A phenylalanine at the end of a strand, just ahead of a glycine and an arginine, is a landmark of this site on proteasome assembly chaperone 3 from Aphidomorpha. Facing it is an 88-residue minibinder. All structures and binding effects here are computed, with mutants judged by a model's score for the interface and nothing measured.

Target sequence: MKFKTVAALLDGVHTDFVASVFEDTTFIAVTQNSKLGTLYLVKPESCTLEEQGYDIKVLFGREDDNQTSSIVSLMRALNVNSKTIISLMIENTNFRTLRAVQQVLSTLI

Starting binder, the first lead: MTLKEFVKKAIKEGDTIIPKEVLKKFKGHTLKELLEAIAEELDKLKDKIIKVDGTLKIEDGNLIITLTFIFKDDPDKPKTVTIILPPN

Predicted structure:
């Protein structure tokens, strides 16, 4: 198993980024303060849509609508078309922070 | 022993560390399959578990994932399962 990591400051907060790309699955974790929050299983929808849709299920943890919305936006921006396990634990979620996360993750996958 | 049987035992006993060498015994299994097996077992136990917390850190290039479980019948004694993945 092979994974890539990078660290960066988001709004002055140390943030660790982890990605592992397998043939049929991608693992992504973004963590602040070593927290691993809810793990989501994200599957691209198989039907033809003008905009890519995703099926999101909780592997473990508590579902949060703001997190799931942020995760969908990230998945579309990263153009990830494979099944993904993702955890997104960032203290402050806003448009600029999510853009920075997308830019960092694009270098890892 | 199957990966699912191993995971069930690890969660039941608690305070278990799962190194890469243990995962090699389950030829062909990945972090995804391990996490799915853990999630499946935790779902079976959800009526007995108060809380599941997790941490993830990177230490000396190793990815270290720790899951902490608190059971209803012994809430003062959290149990852990730790997964250690080296970079290659």
């Amino acid at each position: 198993m092979k994974f890539k990591t990078v660290a960066a400051l988001l709004d002055g907060v140390h943030t660790d980024f982890v990605a592992s790309v397998f043939e049929d699955t991608t693992f992504i974790a973004v963590t602040q303060n070593s927290k691993l929050g809810t793990l989501y299983l994200v599957k691209p929808e198989s039907c033809t849509l003008e905009e890519q849709g995703y099926d999101i299920k909780v592997l473990f943890g508590r579902e949060d609508d703001n997190q799931t919305s942020s995760i969908v936006s990230l998945m579309r921006a990263l153009n990830v078309n494979s099944k993904t396990i993702i955890s997104l634990m960032i203290e402050n979620t806003n448009f600029r922070t999510l853009r920075a996360v997308q830019q960092v993750l694009s270098t890892l996958i | 022993m199957t990966l699912k049987e191993f995971v069930k035992k690890a969660i039941k006993e608690g305070d278990t560390i799962i190194p890469k060498e243990v995962l090699k015994k389950f030829k062909g299994h990945t972090l995804k399959e391990l996490l799915e097996a853990i999630a499946e077992e935790l779902d079976k136990l959800k009526d007995k578990i108060i809380k599941v917390d997790g941490t993830l850190k990177i230490e000396d290039g190793n990815l270290i994932i720790t899951l902490t479980f608190i059971f209803k019948d012994d809430p003062d004694k959290p149990k852990t399962v730790t997964i250690i993945l080296p970079p290659n």

What happens when L56N and P87W are made together? The binder's Leu56, in strand 2, rests against target Leu36 and shares a backbone hydrogen bond with Ser34, while its loop residue Pro87 grazes the target's first three residues. The mutant scores far below the start and has no reliable bound arrangement. Losing a hydrophobic anchor on the paired strand is a plausible cause, though the tryptophan may also contribute.

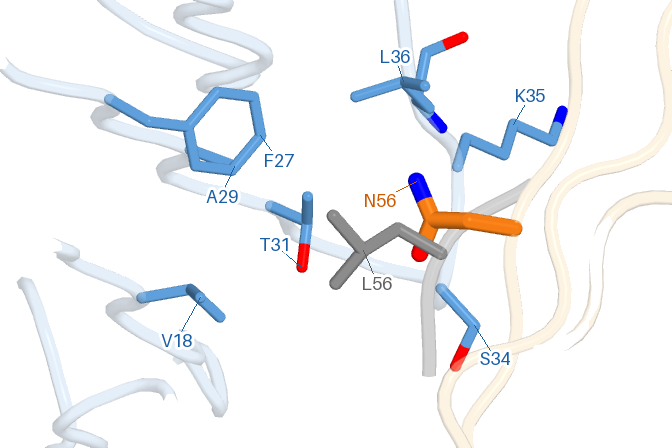
L56N near target Ser34, Lys35 and Leu36, with the old side chain gray, the new one orange and target residues blue. Dashes in these pictures mark polar contacts in a single prediction; a bond that most other predictions lack is treated as absent in the text.

How does I65K fare, in strand 3, where the binder's isoleucine only brushes target Leu36? The modelled interface deteriorates sharply. The binder can no longer be placed with confidence, perhaps because a charge is costly to bury near target Leu36 and Leu39.

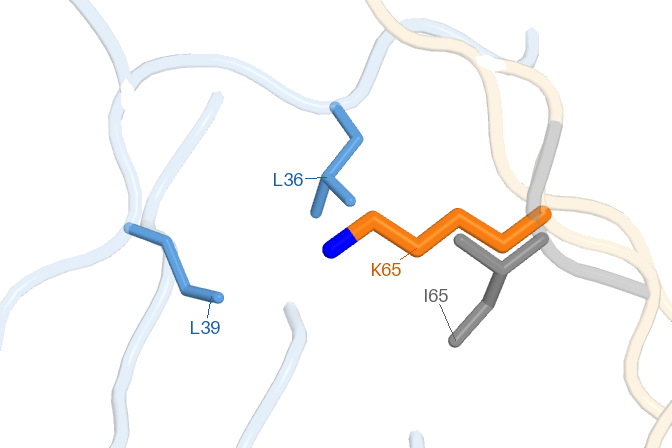
I65K beside target Leu36 and Leu39.

What does V52E do to strand 2, whose valine hardly reaches target Phe60? This mutant scores above the start and becomes the current lead. Glu52 lies against Phe60 and hydrogen-bonds to the backbone of target Gly61, and binder Leu42 now meets Phe60 too. The longer side chain seems to span a gap that valine leaves open.

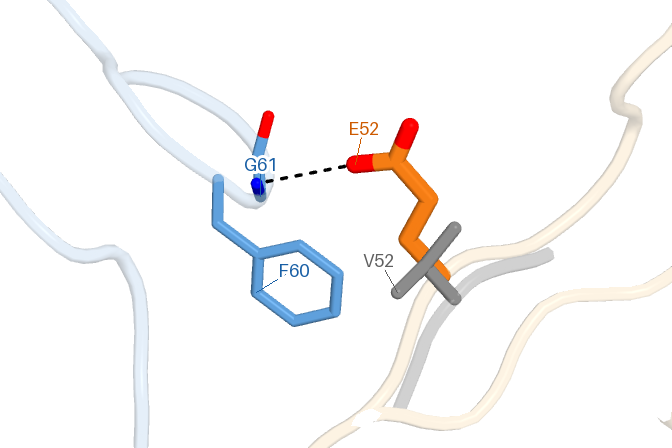
V52E with target Phe60 and Gly61.

And if that Leu42, on helix 3 against target Phe60, undergoes the substitution L42Q? The modelled interface improves, so Gln42 joins Glu52 in the current lead. Glutamine takes over the hydrogen bond to target Gly61, Glu52 forms a salt bridge with target Arg62, and binder Phe69 reaches Phe60, although binder Leu35 leaves target Phe27. An amide probably suits this loop because it can satisfy backbone groups that leucine cannot.

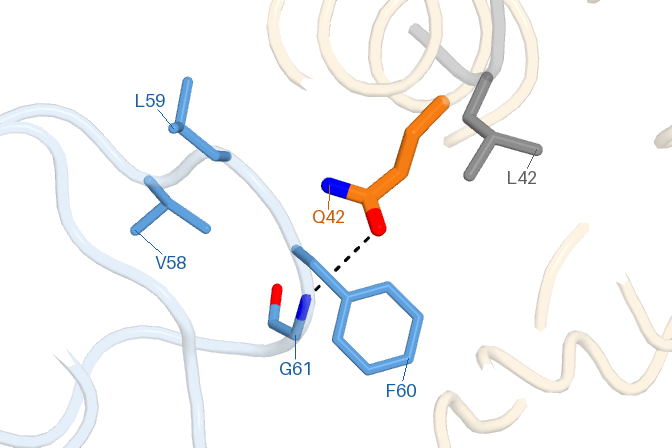
L42Q alongside target Val58, Leu59, Phe60 and Gly61.

What follows from I49W, at a binder loop residue whose backbone hydrogen-bonds to target Arg62? The result is inferior by the score. Trp49 keeps only a faint contact with Arg62, suggesting that accommodating the large ring moves the backbone out of bonding position.

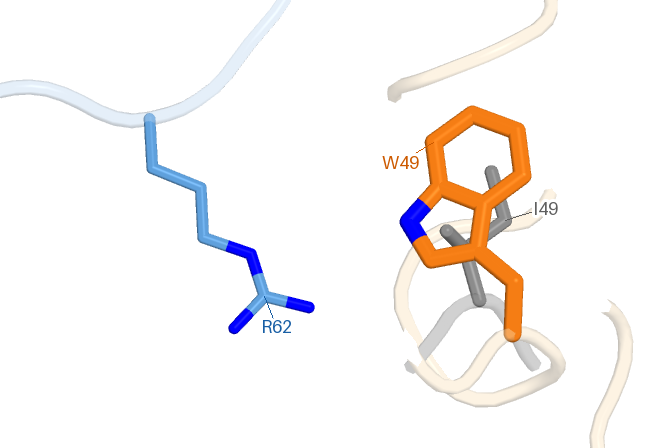
I49W next to target Arg62.

Binder Glu52 lies along target Phe60, Gly61 and Arg62 and pairs with the arginine's charge, so what is the effect of E52M? The score is essentially level, and the current lead keeps glutamate. Methionine covers the same residues without a salt bridge, while binder Lys57 loses touch with target Ser34. Reach and packing therefore appear to matter more than charge at position 52.

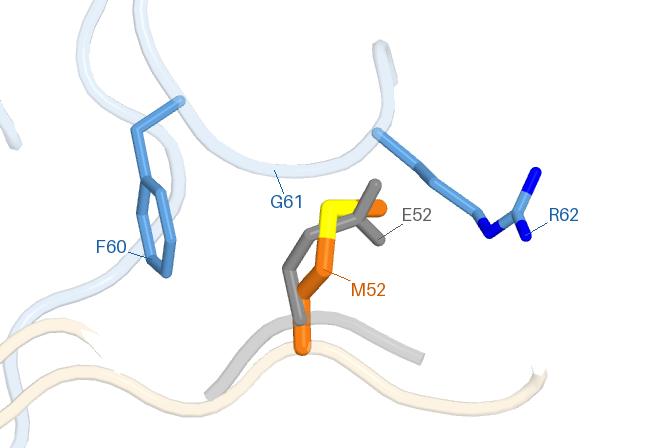
E52M against target Phe60, Gly61 and Arg62.

Where does K51W land, replacing a strand 2 lysine that skims target Arg62? It scores below the current lead. Tryptophan is just as marginal a partner for Arg62, and binder Gln42 gains contact with target Phe60, so the contacts do not explain the decline.

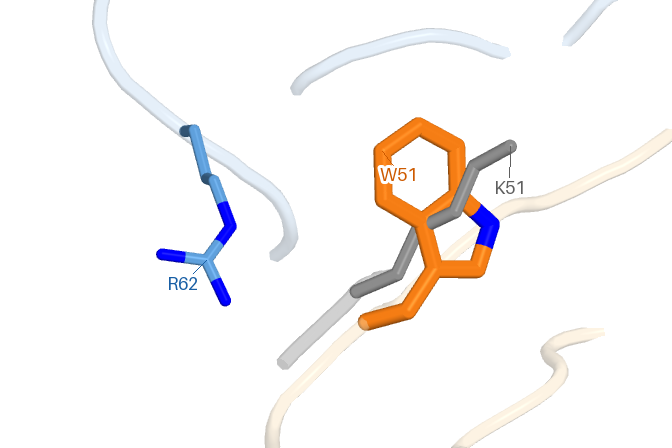
K51W near target Arg62.

What about H29K, in a binder loop where histidine has no lasting contact with the target? The two designs score about alike, and His29 stays. Lysine finds no steady partner either, as might be expected outside the interface.

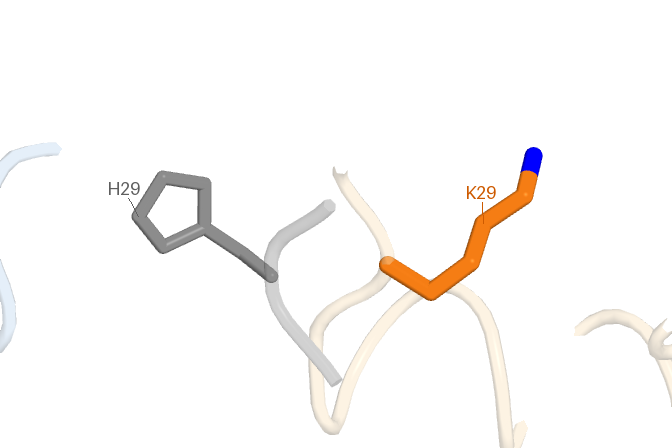
H29K, with the old binder laid onto the new pose and no target residue near enough to draw.

How do two aromatic substitutions, E52Y and L67F, play out? Binder Glu52 holds the salt bridge to target Arg62, and Leu67, in the binder's strand 3, leans on target Phe60. The modelled interface deteriorates, and neither is kept. Tyr52 still covers Phe60 and Gly61 but trades the salt bridge for a hydrogen bond to the Arg62 backbone. Phe67 adds contact with target Leu36, while binder Ile58 loses target Val18. The rings may nudge the binder's sheet out of place, but their effects cannot be separated.

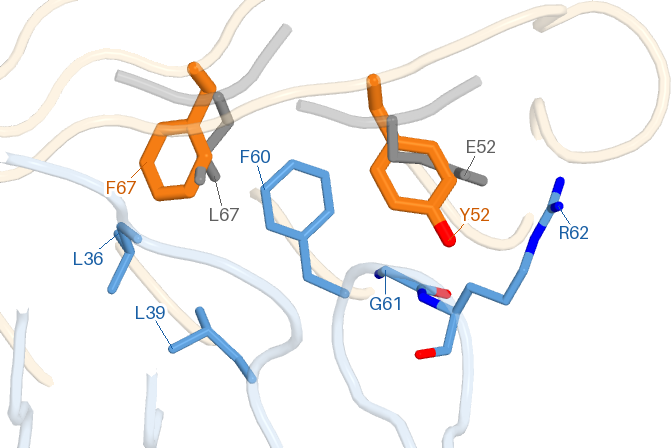
E52Y and L67F among target Leu36, Leu39, Phe60, Gly61 and Arg62.

What comes of I50R, at the start of strand 2, where the isoleucine's backbone hydrogen-bonds to target Arg62? The score hardly moves, leaving the current lead in place. Arg50 has only slight contact with Arg62, so this particular hydrogen bond looks dispensable.

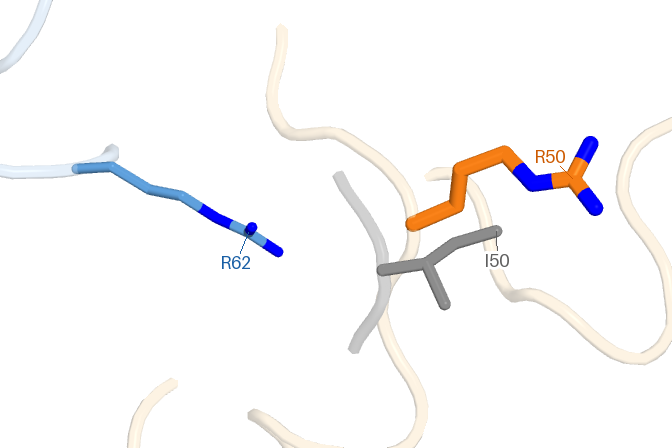
I50R beside target Arg62.

Gly54, further along strand 2, pairs its backbone with that of target Leu36. How does the design respond to G54F? The mutant is far inferior by the score, and no dependable complex emerges. Glycine probably lets the two backbones approach closely, leaving no room for a ring.

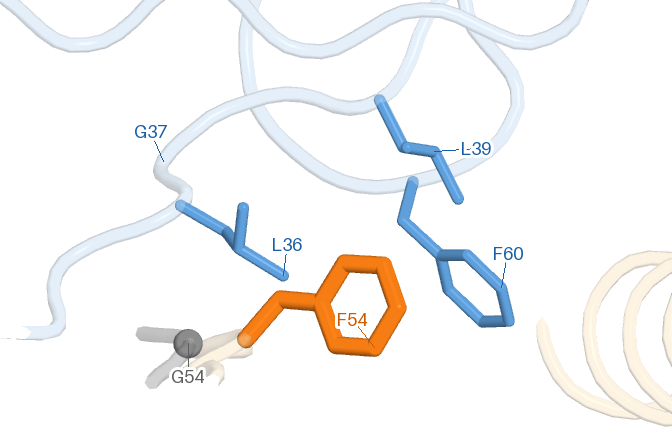
G54F amid target Leu36, Gly37, Leu39 and Phe60.

What do K32L and N88L do as a pair? On helix 3, binder Lys32 touches target Thr25 and Ile85 and sits near the like charge of Lys83, while the binder's terminal Asn88 just grazes target Met1 and Lys2. The mutant is superior by the score, and both leucines enter the current lead. Leu32 nestles against target Leu41, Lys83 and Ile85, and Leu88 against Met1. Binder Gln42 also gains target Phe60, and binder Leu63 gains target Phe27. Relief of repulsion and added hydrophobic contact are likely reasons, though neither substitution can be credited alone.

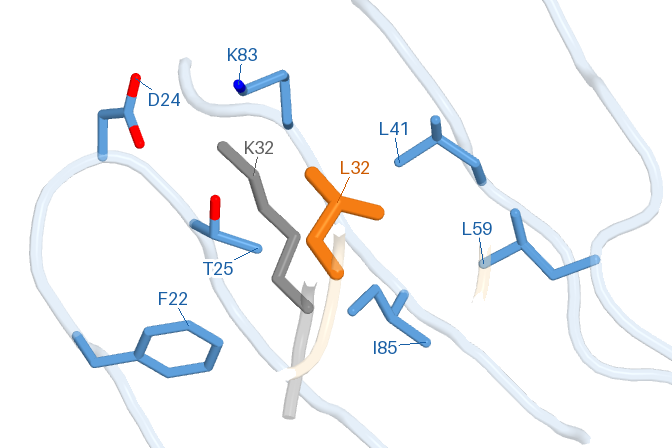
K32L with target Thr25, Leu41, Lys83 and Ile85 among its neighbours.

Suppose helix 3 now takes L32S and Q42L, replacing that new leucine and the glutamine that engages target Phe60 and Gly61. What then? This pair scores below the current lead. Ser32 hydrogen-bonds to the backbone of target Thr26 and keeps Ile85, but gives up Leu41 and Lys83. Leu42 retains Phe60 without the Gly61 bond. A new salt bridge from binder Glu36 to target Lys83 evidently does not compensate. The decline fits the earlier preference for glutamine at 42, leaving serine's share uncertain.

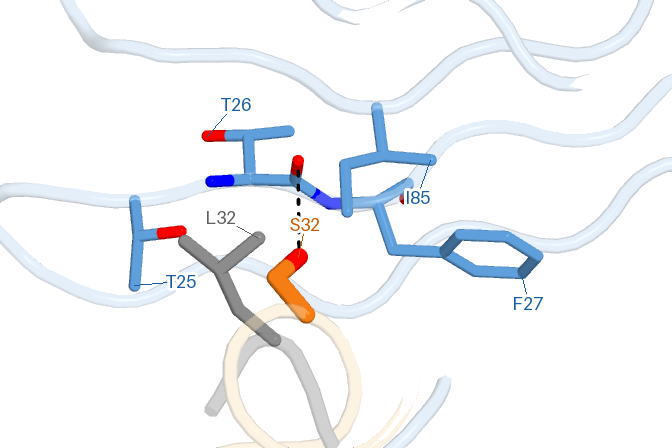
L32S near target Thr25, Thr26, Phe27 and Ile85, with the old binder laid onto the new pose.

What is the outcome of D53N with I65W, given that binder Asp53 forms a salt bridge with target Lys35 and binder Ile65 now rests on target Phe27? The modelled interface deteriorates greatly. Asn53 loses the bridge and merely brushes target Phe60, while Trp65 touches both Phe27 and Leu39. The missing charge pair, crowding by tryptophan, or both could be responsible.

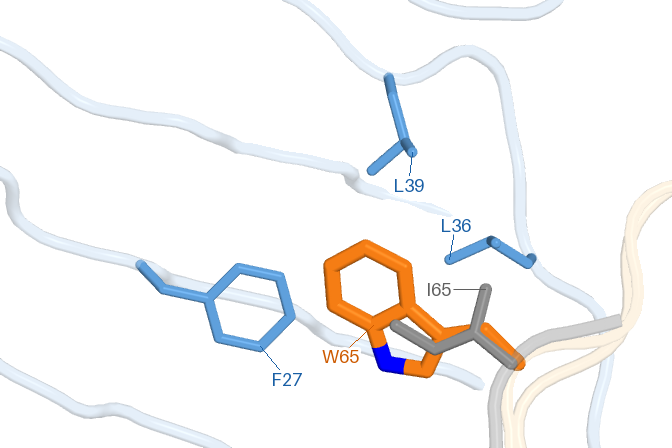
I65W with target Phe27, Leu36 and Leu39.

How do A39V and F69Y compare with the current lead, whose helix 3 alanine meets target Leu59 and whose strand 3 phenylalanine meets target Phe60? They score far below it. Both new side chains keep those partners, yet binder Gln42 loses target Phe60 and Gly61, and binder Ile49 loses its bond to Arg62. A little extra bulk at either position may be enough to lever the binder off this target loop.

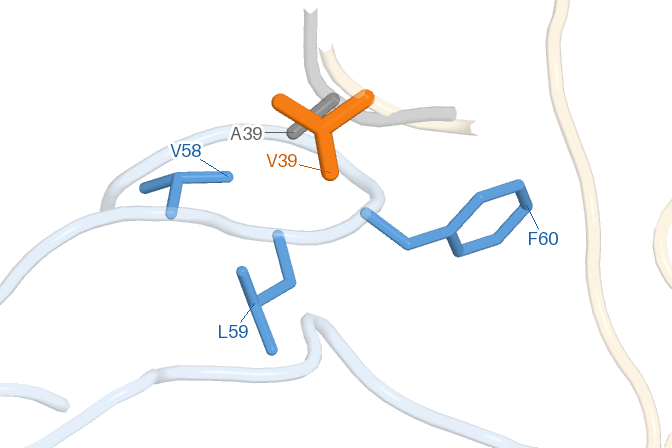
A39V facing target Val58, Leu59 and Phe60.

And L67E, at the strand 3 leucine that sits against target Phe60? By the score, it is greatly inferior. Glu67 still touches Phe60, but binder Leu32, Leu35 and Glu52 lose their packing with target Ile85, Leu39 and Phe60, respectively. Despite some new contacts elsewhere, a carboxylate in this oily patch probably unsettles the wider interface.

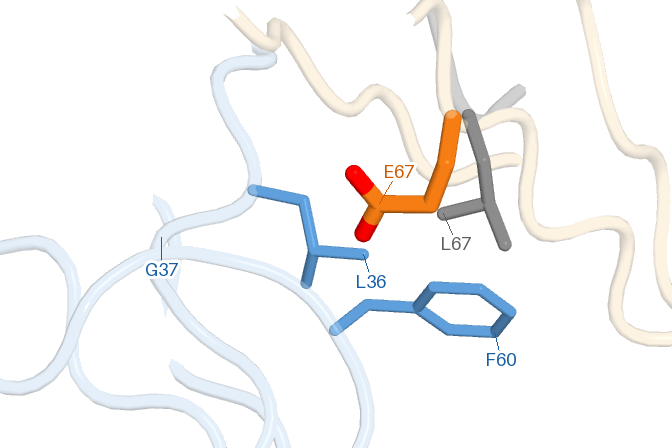
L67E near target Leu36, Gly37 and Phe60.

The best design overall carries V52E, L42Q, K32L and N88L. It scores far above the start, and its interface is predicted with confidence.

Final sequence: MTLKEFVKKAIKEGDTIIPKEVLKKFKGHTLLELLEAIAEEQDKLKDKIIKEDGTLKIEDGNLIITLTFIFKDDPDKPKTVTIILPPL

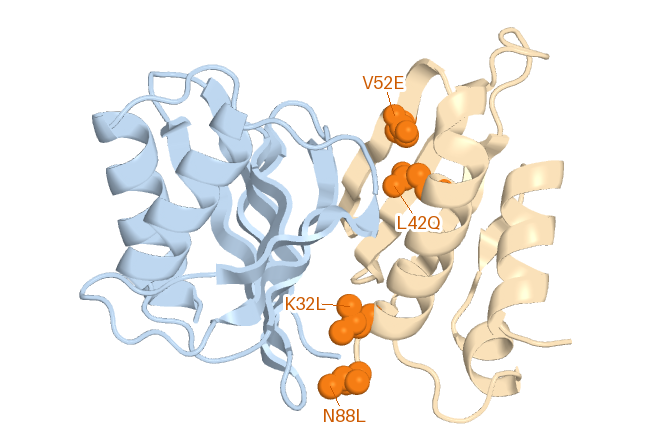
The whole final complex, with the target pale blue, the binder pale orange and side chains that differ from the start as orange spheres.

The predictions favor a binder that pairs a strand with the backbone of target Ser34 and Leu36, using Leu56 and a tiny Gly54, with Asp53 opposite target Lys35. They favor hydrophobic side chains over the target's sheet: binder Leu32, Leu35 and Ala39 across the patch formed by Leu39, Leu41, Leu59 and Ile85, and binder Leu63 and Ile65 on Phe27. The binder's Leu85 and Leu88 cover target Met1.

Around target Phe60, the preferred binder offers nonpolar Leu67 and Phe69, a glutamine at 42 to bond with the Gly61 backbone, and a long, flexible glutamate or methionine at 52. The predictions argue against charges at binder positions 65 and 67, a ring at 54 and tryptophan at 49 or 51. Less directly, since those substitutions come in pairs, they also discourage enlarging the residues at 39, 65, 67 and 69.